Q: The target is a DUF1659 domain-containing protein from Lactobacillaceae, possibly just one domain of it: MLETTKAITLTGKSTVNNQVVANFTANVYNDDAGSDSFNTFIANKELYDANKKVVRKDSQDFQNLMYEAQDEIADSTKDTEKTE

The starting design is an 89-residue minibinder: SDERAVAFFIREALAFLASGGDPKKREQLKFNVDMFADAMEKVGAKSAFYELIEAVKKFSKEGAERYEREVEKGNFEEAARIMIEAANN

The predicted pose of the binder on its target:
């Protein structure tokens, strides 16, 4: 029996003055594995500490993209009404 | 949304605690505390954080008491740090 999964991988970064401050990665899956992940790596702690508001806003924007991906991948596997 | 962010954080925290304090999950949870802090305060996430108390108790009764006190105060960022510290094996 063929078993398949679909995945959406999102990557992003928050930069200040062309320097990477944080890297974001999200993995979203269409099966019921509960394997969705959100990972952050602070590449420059000094710049993060000085620019927390900007980096946290970028993280929030990236998180919302992850939620959109979760909704999108769920639609690709079923014909049921979405919940917010 | 802020509710989804808190729900995701709690799921990650439960996975960390269930793993027995896995070092890789510990590092990721530390960063997630910073990334989800605003959502935690905005949602008023007491009920979600109370769900973790029993899991924290498995590592440390004293840690769970400190955790609960900070959740009662609404200090969710500090509560999360106490949880991570309590599961440091």

Where do they meet?

A: The binder's first two helices lie across a target strand, around Phe38, Thr40 and Ile42, and a helical surface that includes Tyr48, Arg56, Gln60, Gln63, Met66 and Tyr67. Every structure and effect on binding here is a computer prediction, not a measurement. Each round compares a change with the baseline, the best design up to that point.

Q: What does R11K do in the first round?

A: Binder Arg11, in the first helix, rests against target Gly34. The change is predicted to be helpful and enters the baseline. Lysine keeps that contact and adds a hydrogen bond to the backbone of target Asp36, perhaps because its shorter reach suits the spacing. Elsewhere, binder Asp38 gains a hydrogen bond to target Gln60.

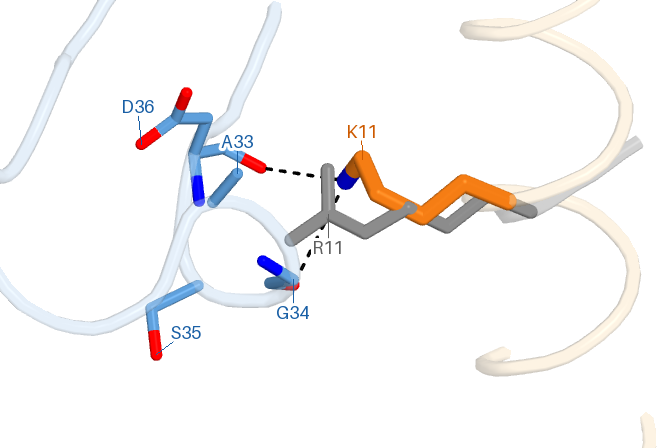
R11K is shown with the old side chain gray, the new one orange, and target Ala33, Gly34, Ser35 and Asp36 blue. The close-ups each come from a single predicted structure, whose polar contacts are dashed; some don't hold up in repeat predictions, and the text doesn't count them.

Q: What about F8Y?

A: Binder Phe8, in the first helix, nestles among target Asp36, Ser37, Phe38 and Met66. Tyrosine ranks far lower, and the binder can no longer be placed reliably. The only addition is a hydroxyl, which may lack room or a hydrogen-bonding partner there.

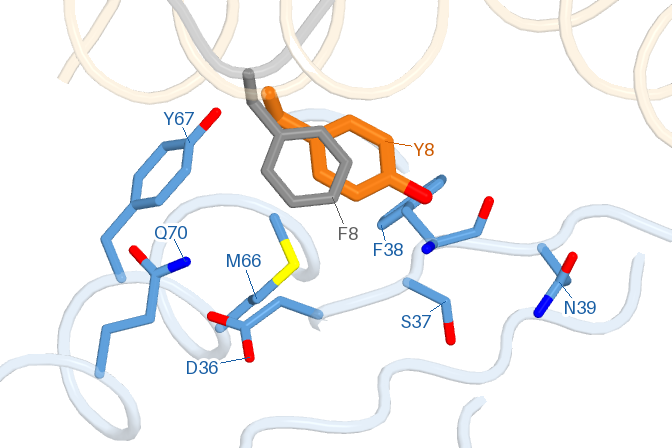
F8Y is laid onto the earlier design's pose, near target Asp36, Ser37, Phe38 and Met66.

Q: And Q28T?

A: From the second helix, binder Gln28 touches target Asn39 and hydrogen bonds to the backbone of Thr40. This change is predicted to be very harmful, leaving the complex's arrangement uncertain. Threonine is probably too short to reach the strand, and its branching next to the backbone is less suited to a helix.

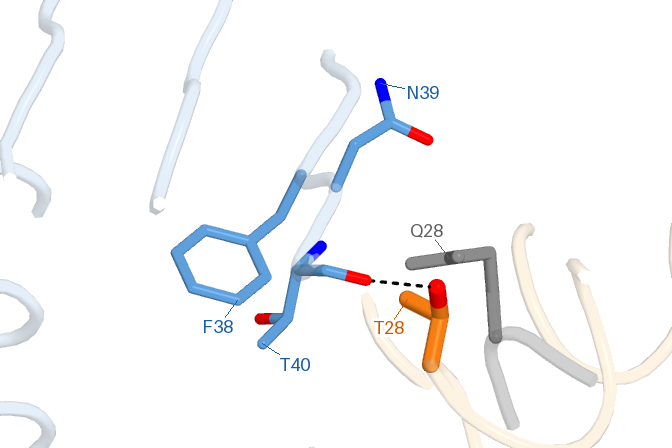
Q28T is shown beside target Phe38, Asn39 and Thr40.

Q: How does M35W fare?

A: Binder Met35, in the second helix, lies against target Tyr48 and Ser59, with a backbone hydrogen bond to Gln63. The variant ranks far below the baseline. No dependable binding geometry emerges, which suggests that a large, rigid ring system cannot fit where flexible methionine does.

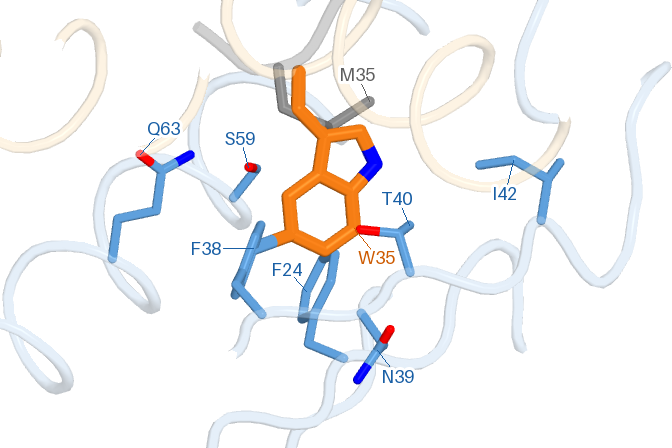
M35W appears among target residues including Phe38, Thr40, Ser59 and Gln63.

Q: What happens with A39P?

A: Binder Ala39, also in the second helix, has no consistent contact with the target. Proline ranks higher, so the baseline becomes R11K/A39P. The new ring sits against target Gln60. Proline usually disrupts helices, but here the added contact or a more constrained backbone may outweigh that cost.

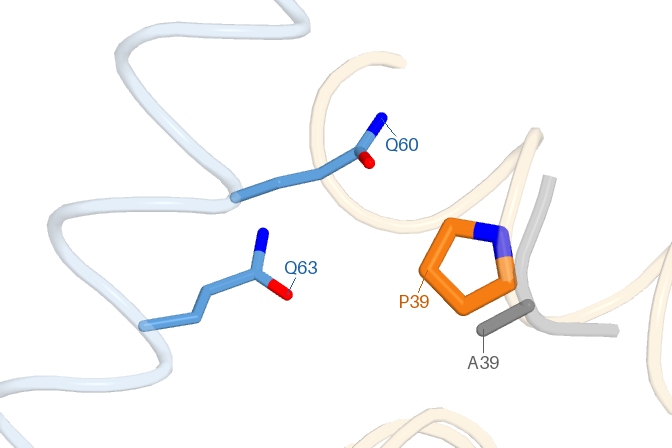
A39P is shown with target Gln60 and Gln63.

Q: What does F36Y do?

A: Binder Phe36 meets target Phe38 and Gln63 from the second helix. Tyrosine is predicted to be strongly harmful and gives no trustworthy model of the complex. Burying a hydroxyl costs its hydrogen bonds to water, and this spot may offer nothing in return.

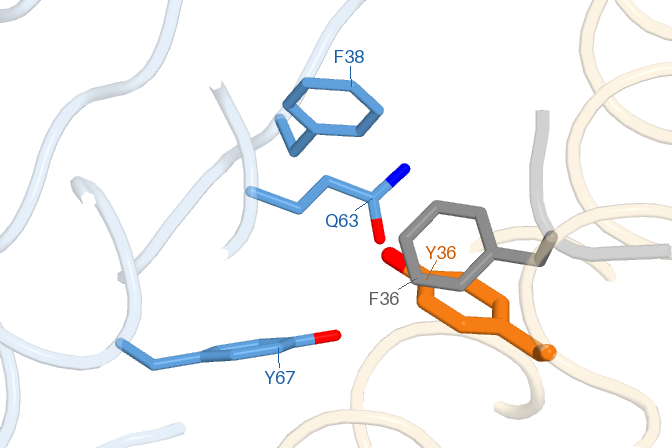
F36Y is drawn alongside target Phe38, Gln63 and Tyr67.

Q: How about D38E?

A: In the baseline, binder Asp38 on the second helix hydrogen bonds to target Gln60. The change is predicted to be harmless, ranking about the same, and is not carried forward. Glutamate keeps the bond and also leans against Gln60, so either length of acid seems to serve.

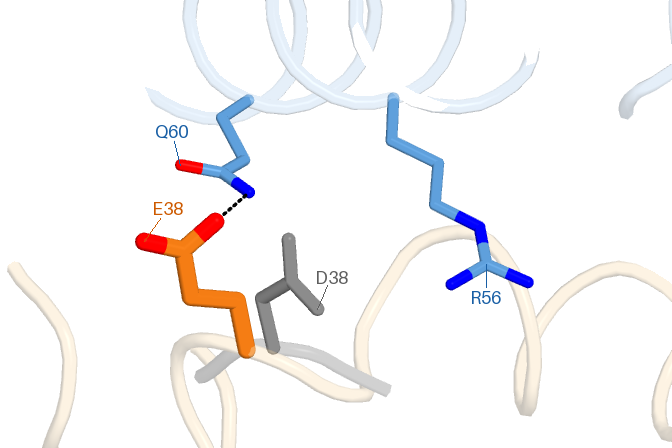
D38E is shown near target Arg56 and Gln60.

Q: And S1Y?

A: Ser1, in the loop at the binder's N-terminus, only grazes target Asn64 and Tyr67. The variant ranks much lower. Tyrosine makes fuller contact with both, while binder Lys11 loses its hydrogen bond to the backbone of target Asp36. The bulky ring may shift the first helix, though the contacts do not clearly explain so large a drop.

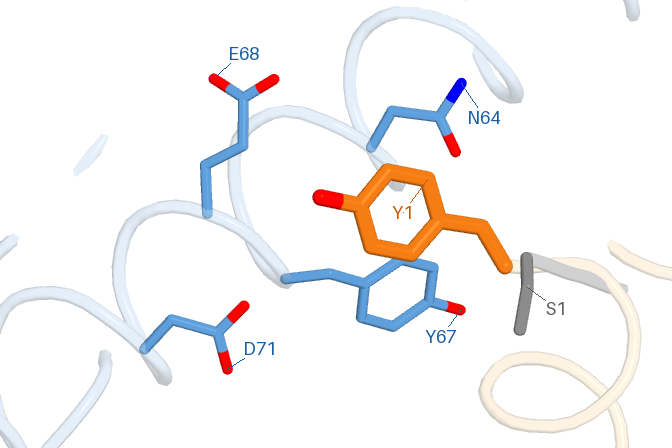
S1Y appears with target Asn64, Tyr67, Glu68 and Asp71.

Q: What comes of F8W?

A: Binder Phe8 still sits among target Asp36, Ser37, Phe38 and Met66. Tryptophan ranks lower than the baseline. It reaches the same residues, but binder Lys11 loses contact with target Gly34. The larger ring plausibly fits only by nudging the neighboring part of the helix away.

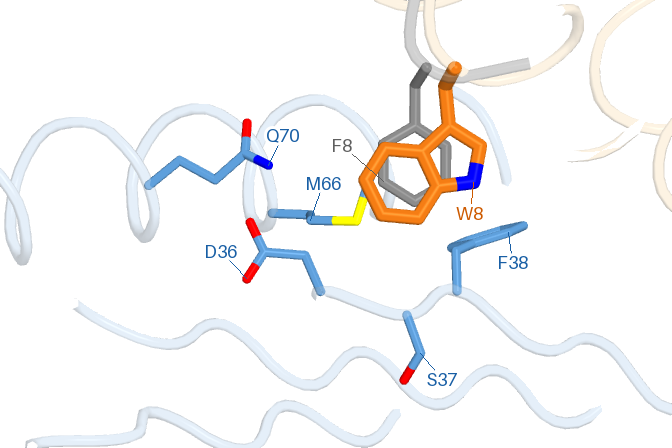
F8W is shown among target Asp36, Ser37, Phe38, Met66 and Gln70.

Q: What about E12N?

A: Binder Glu12, in the first helix, just brushes target Asp36, Ser37 and Phe38. Asparagine is predicted to be very harmful, with no convincing placement of the binder. Such light contacts do not explain this, although asparagine's weaker tendency to form helices could contribute.

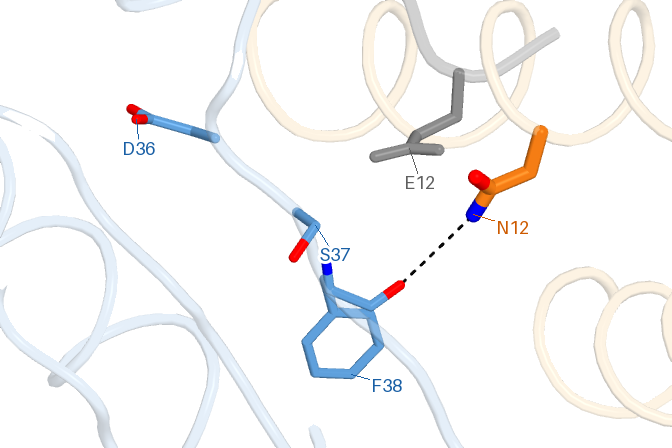
E12N is drawn beside target Asp36, Ser37 and Phe38.

Q: How does D34I compare?

A: Binder Asp34, in the second helix, touches and hydrogen bonds to target Tyr48, and makes a salt bridge and a backbone hydrogen bond with target Arg56. Isoleucine ranks about level with the baseline, which stays as it is. It only skims those residues, and binder Lys11 loses its bond to the backbone of target Asp36. Why these losses cost so little is unclear from the contacts.

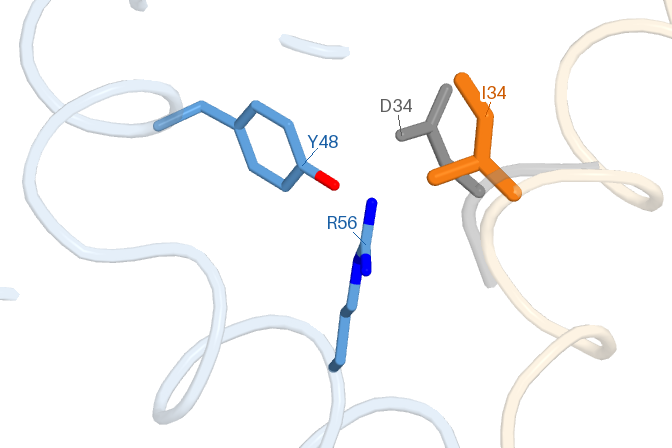
D34I is shown with target Tyr48 and Arg56.

Q: What does M35V do?

A: Binder Met35 now contacts target Phe38, Thr40, Tyr48 and Ser59, and retains its backbone hydrogen bond to Gln63. Valine ranks far lower, and the binder's position becomes uncertain. This short, branched residue probably cannot span the space between the target's strand and helices. Taken with M35W, that suggests a need for both reach and a slim shape.

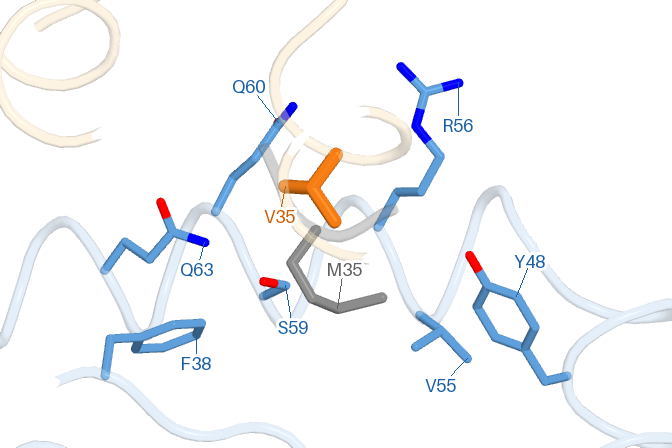
M35V appears among target residues including Phe38, Tyr48, Ser59 and Gln63.

Q: And A5L?

A: Binder Ala5, in the first helix, makes a backbone hydrogen bond to target Tyr67. Leucine is predicted to be severely harmful, and no reliable arrangement results. The helix likely passes too close to the tyrosine to admit leucine's bulk.

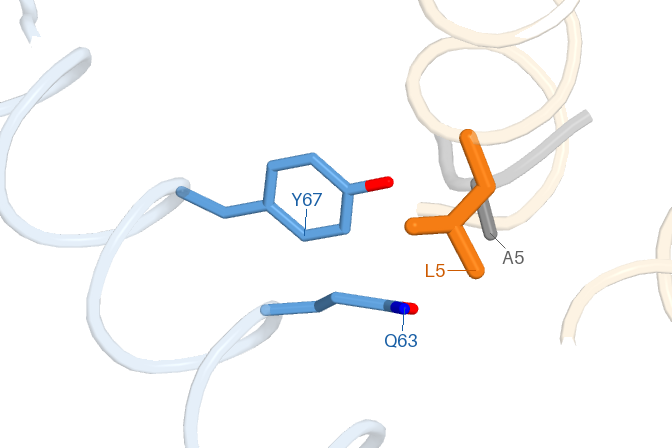
A5L is shown next to target Gln63 and Tyr67.

Q: What happens with E12Y?

A: Binder Glu12 has only glancing contact with target Asp36, Ser37 and Phe38. Tyrosine ranks lower. It lies against target Phe38 and hydrogen bonds to its backbone. Binder Phe8 gains contact with target Tyr67, binder Phe31 with target Tyr48, and binder Glu27 forms a salt bridge with target Lys45. However, Phe8 leaves target Ser37 and Phe38, and binder Lys11 leaves target Gly34. The gains may not repay unseating Phe8, and with E12N this hints that glutamate helps keep the first helix in position.

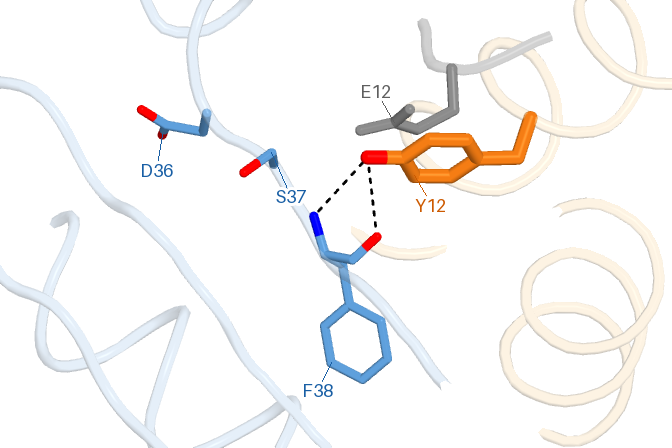
E12Y is drawn with target Asp36, Ser37 and Phe38.

Q: How does F8L fare?

A: The ring of binder Phe8 spans target Asp36, Ser37, Phe38 and Met66. With leucine, the design ranks much lower. Of those contacts, only Met66 remains, so hydrophobicity alone seems insufficient. Together with F8Y and F8W, this points to a site suited to a flat, nonpolar ring of phenylalanine's size.

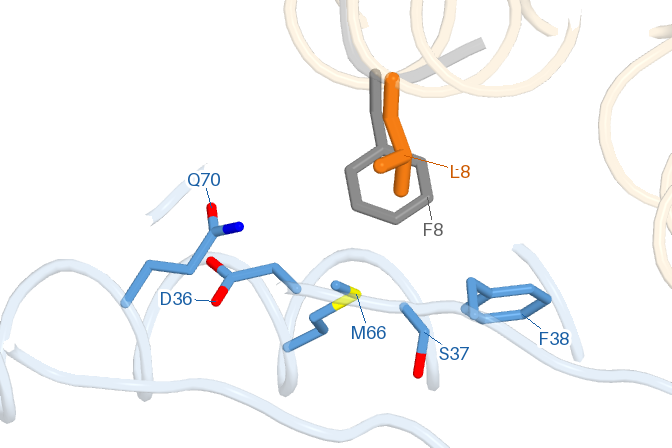
F8L is shown among target Asp36, Ser37, Phe38, Met66 and Gln70.

Q: What about D34E?

A: Binder Asp34 contacts and hydrogen bonds to target Tyr48, and holds target Arg56 through a salt bridge and a backbone hydrogen bond. Glutamate is predicted to be helpful and joins the baseline. All those interactions persist, though binder Lys11 loses contact with target Gly34. No new contact explains the gain, but the longer side chain may reach the same partners with less strain. Since isoleucine matches aspartate, the shorter acid may draw little net benefit from them.

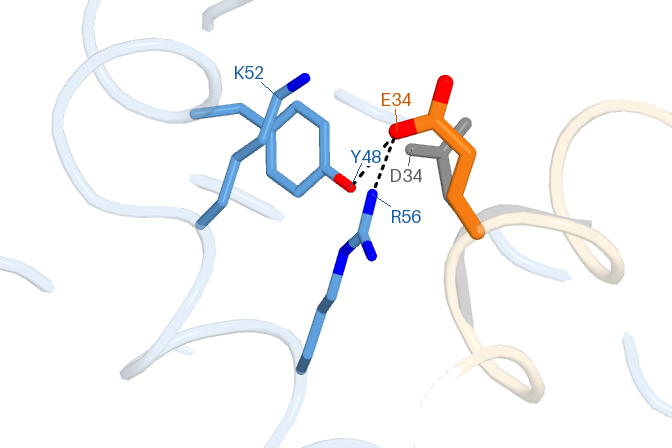
D34E appears beside target Tyr48, Lys52 and Arg56.

Q: And K11R?

A: Binder Lys11 now just hydrogen bonds to the backbone of target Asp36. Restoring arginine is predicted to be harmless but no improvement, so lysine stays. Arginine bonds to the backbone of target Ala33 instead. Lysine's advantage in the first round therefore seems to depend on the rest of the design.

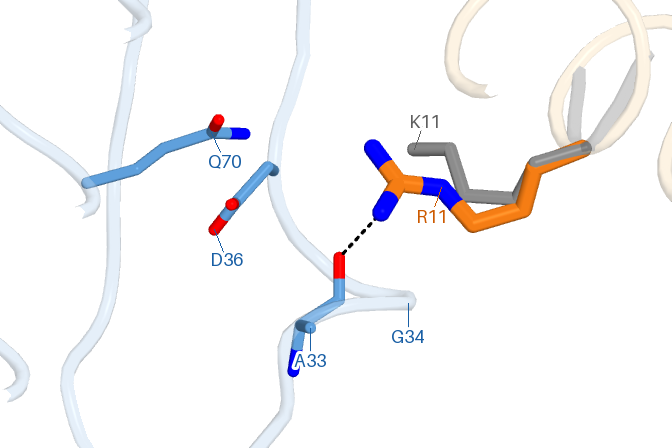
K11R is shown with target Ala33, Gly34, Asp36 and Gln70.

Q: Which design ranks highest overall?

A: R11K/D34E/A39P, which ranks far higher than the start and has a confidently predicted interface. Its sequence is: SDERAVAFFIKEALAFLASGGDPKKREQLKFNVEMFADPMEKVGAKSAFYELIEAVKKFSKEGAERYEREVEKGNFEEAARIMIEAANN

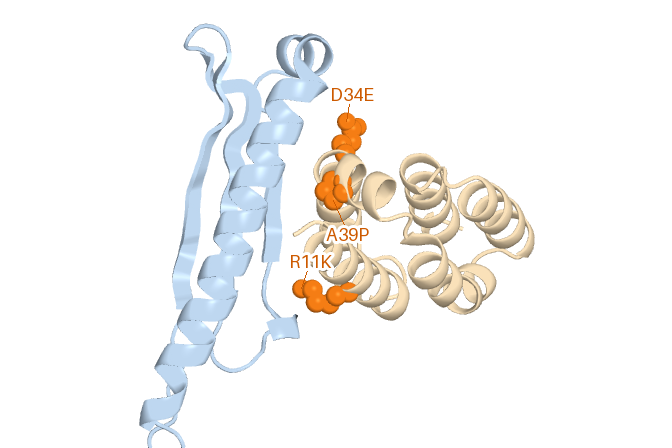
The whole final complex shows the target pale blue, the binder pale orange, and side chains that differ from the start as orange spheres.

Q: What does this target want from a binder?

A: The predictions favor a closely fitted nonpolar core around target Phe38: phenylalanine at binder positions 8 and 36, and slender, flexible methionine at 35. They also favor a small Ala5 beside target Tyr67, a long, polar Gln28 reaching the strand, Pro39 against target Gln60, and keeping binder Glu12 despite its light contacts.

Around that core, glutamate ranks best of the residues tried at binder position 34, facing target Tyr48 and Arg56. Either acid serves at 38, and either lysine or arginine at 11 in the final setting. Binder Arg4, Phe31, Asn32 and Glu77 also engage the target in the model, but no round tests them.

The predictions disfavor adding hydroxyls to the core rings, resizing the side chains at binder positions 8 and 35, shortening those at 12 and 28, and adding bulk at 1, 5 or 12, even where it brings new contacts.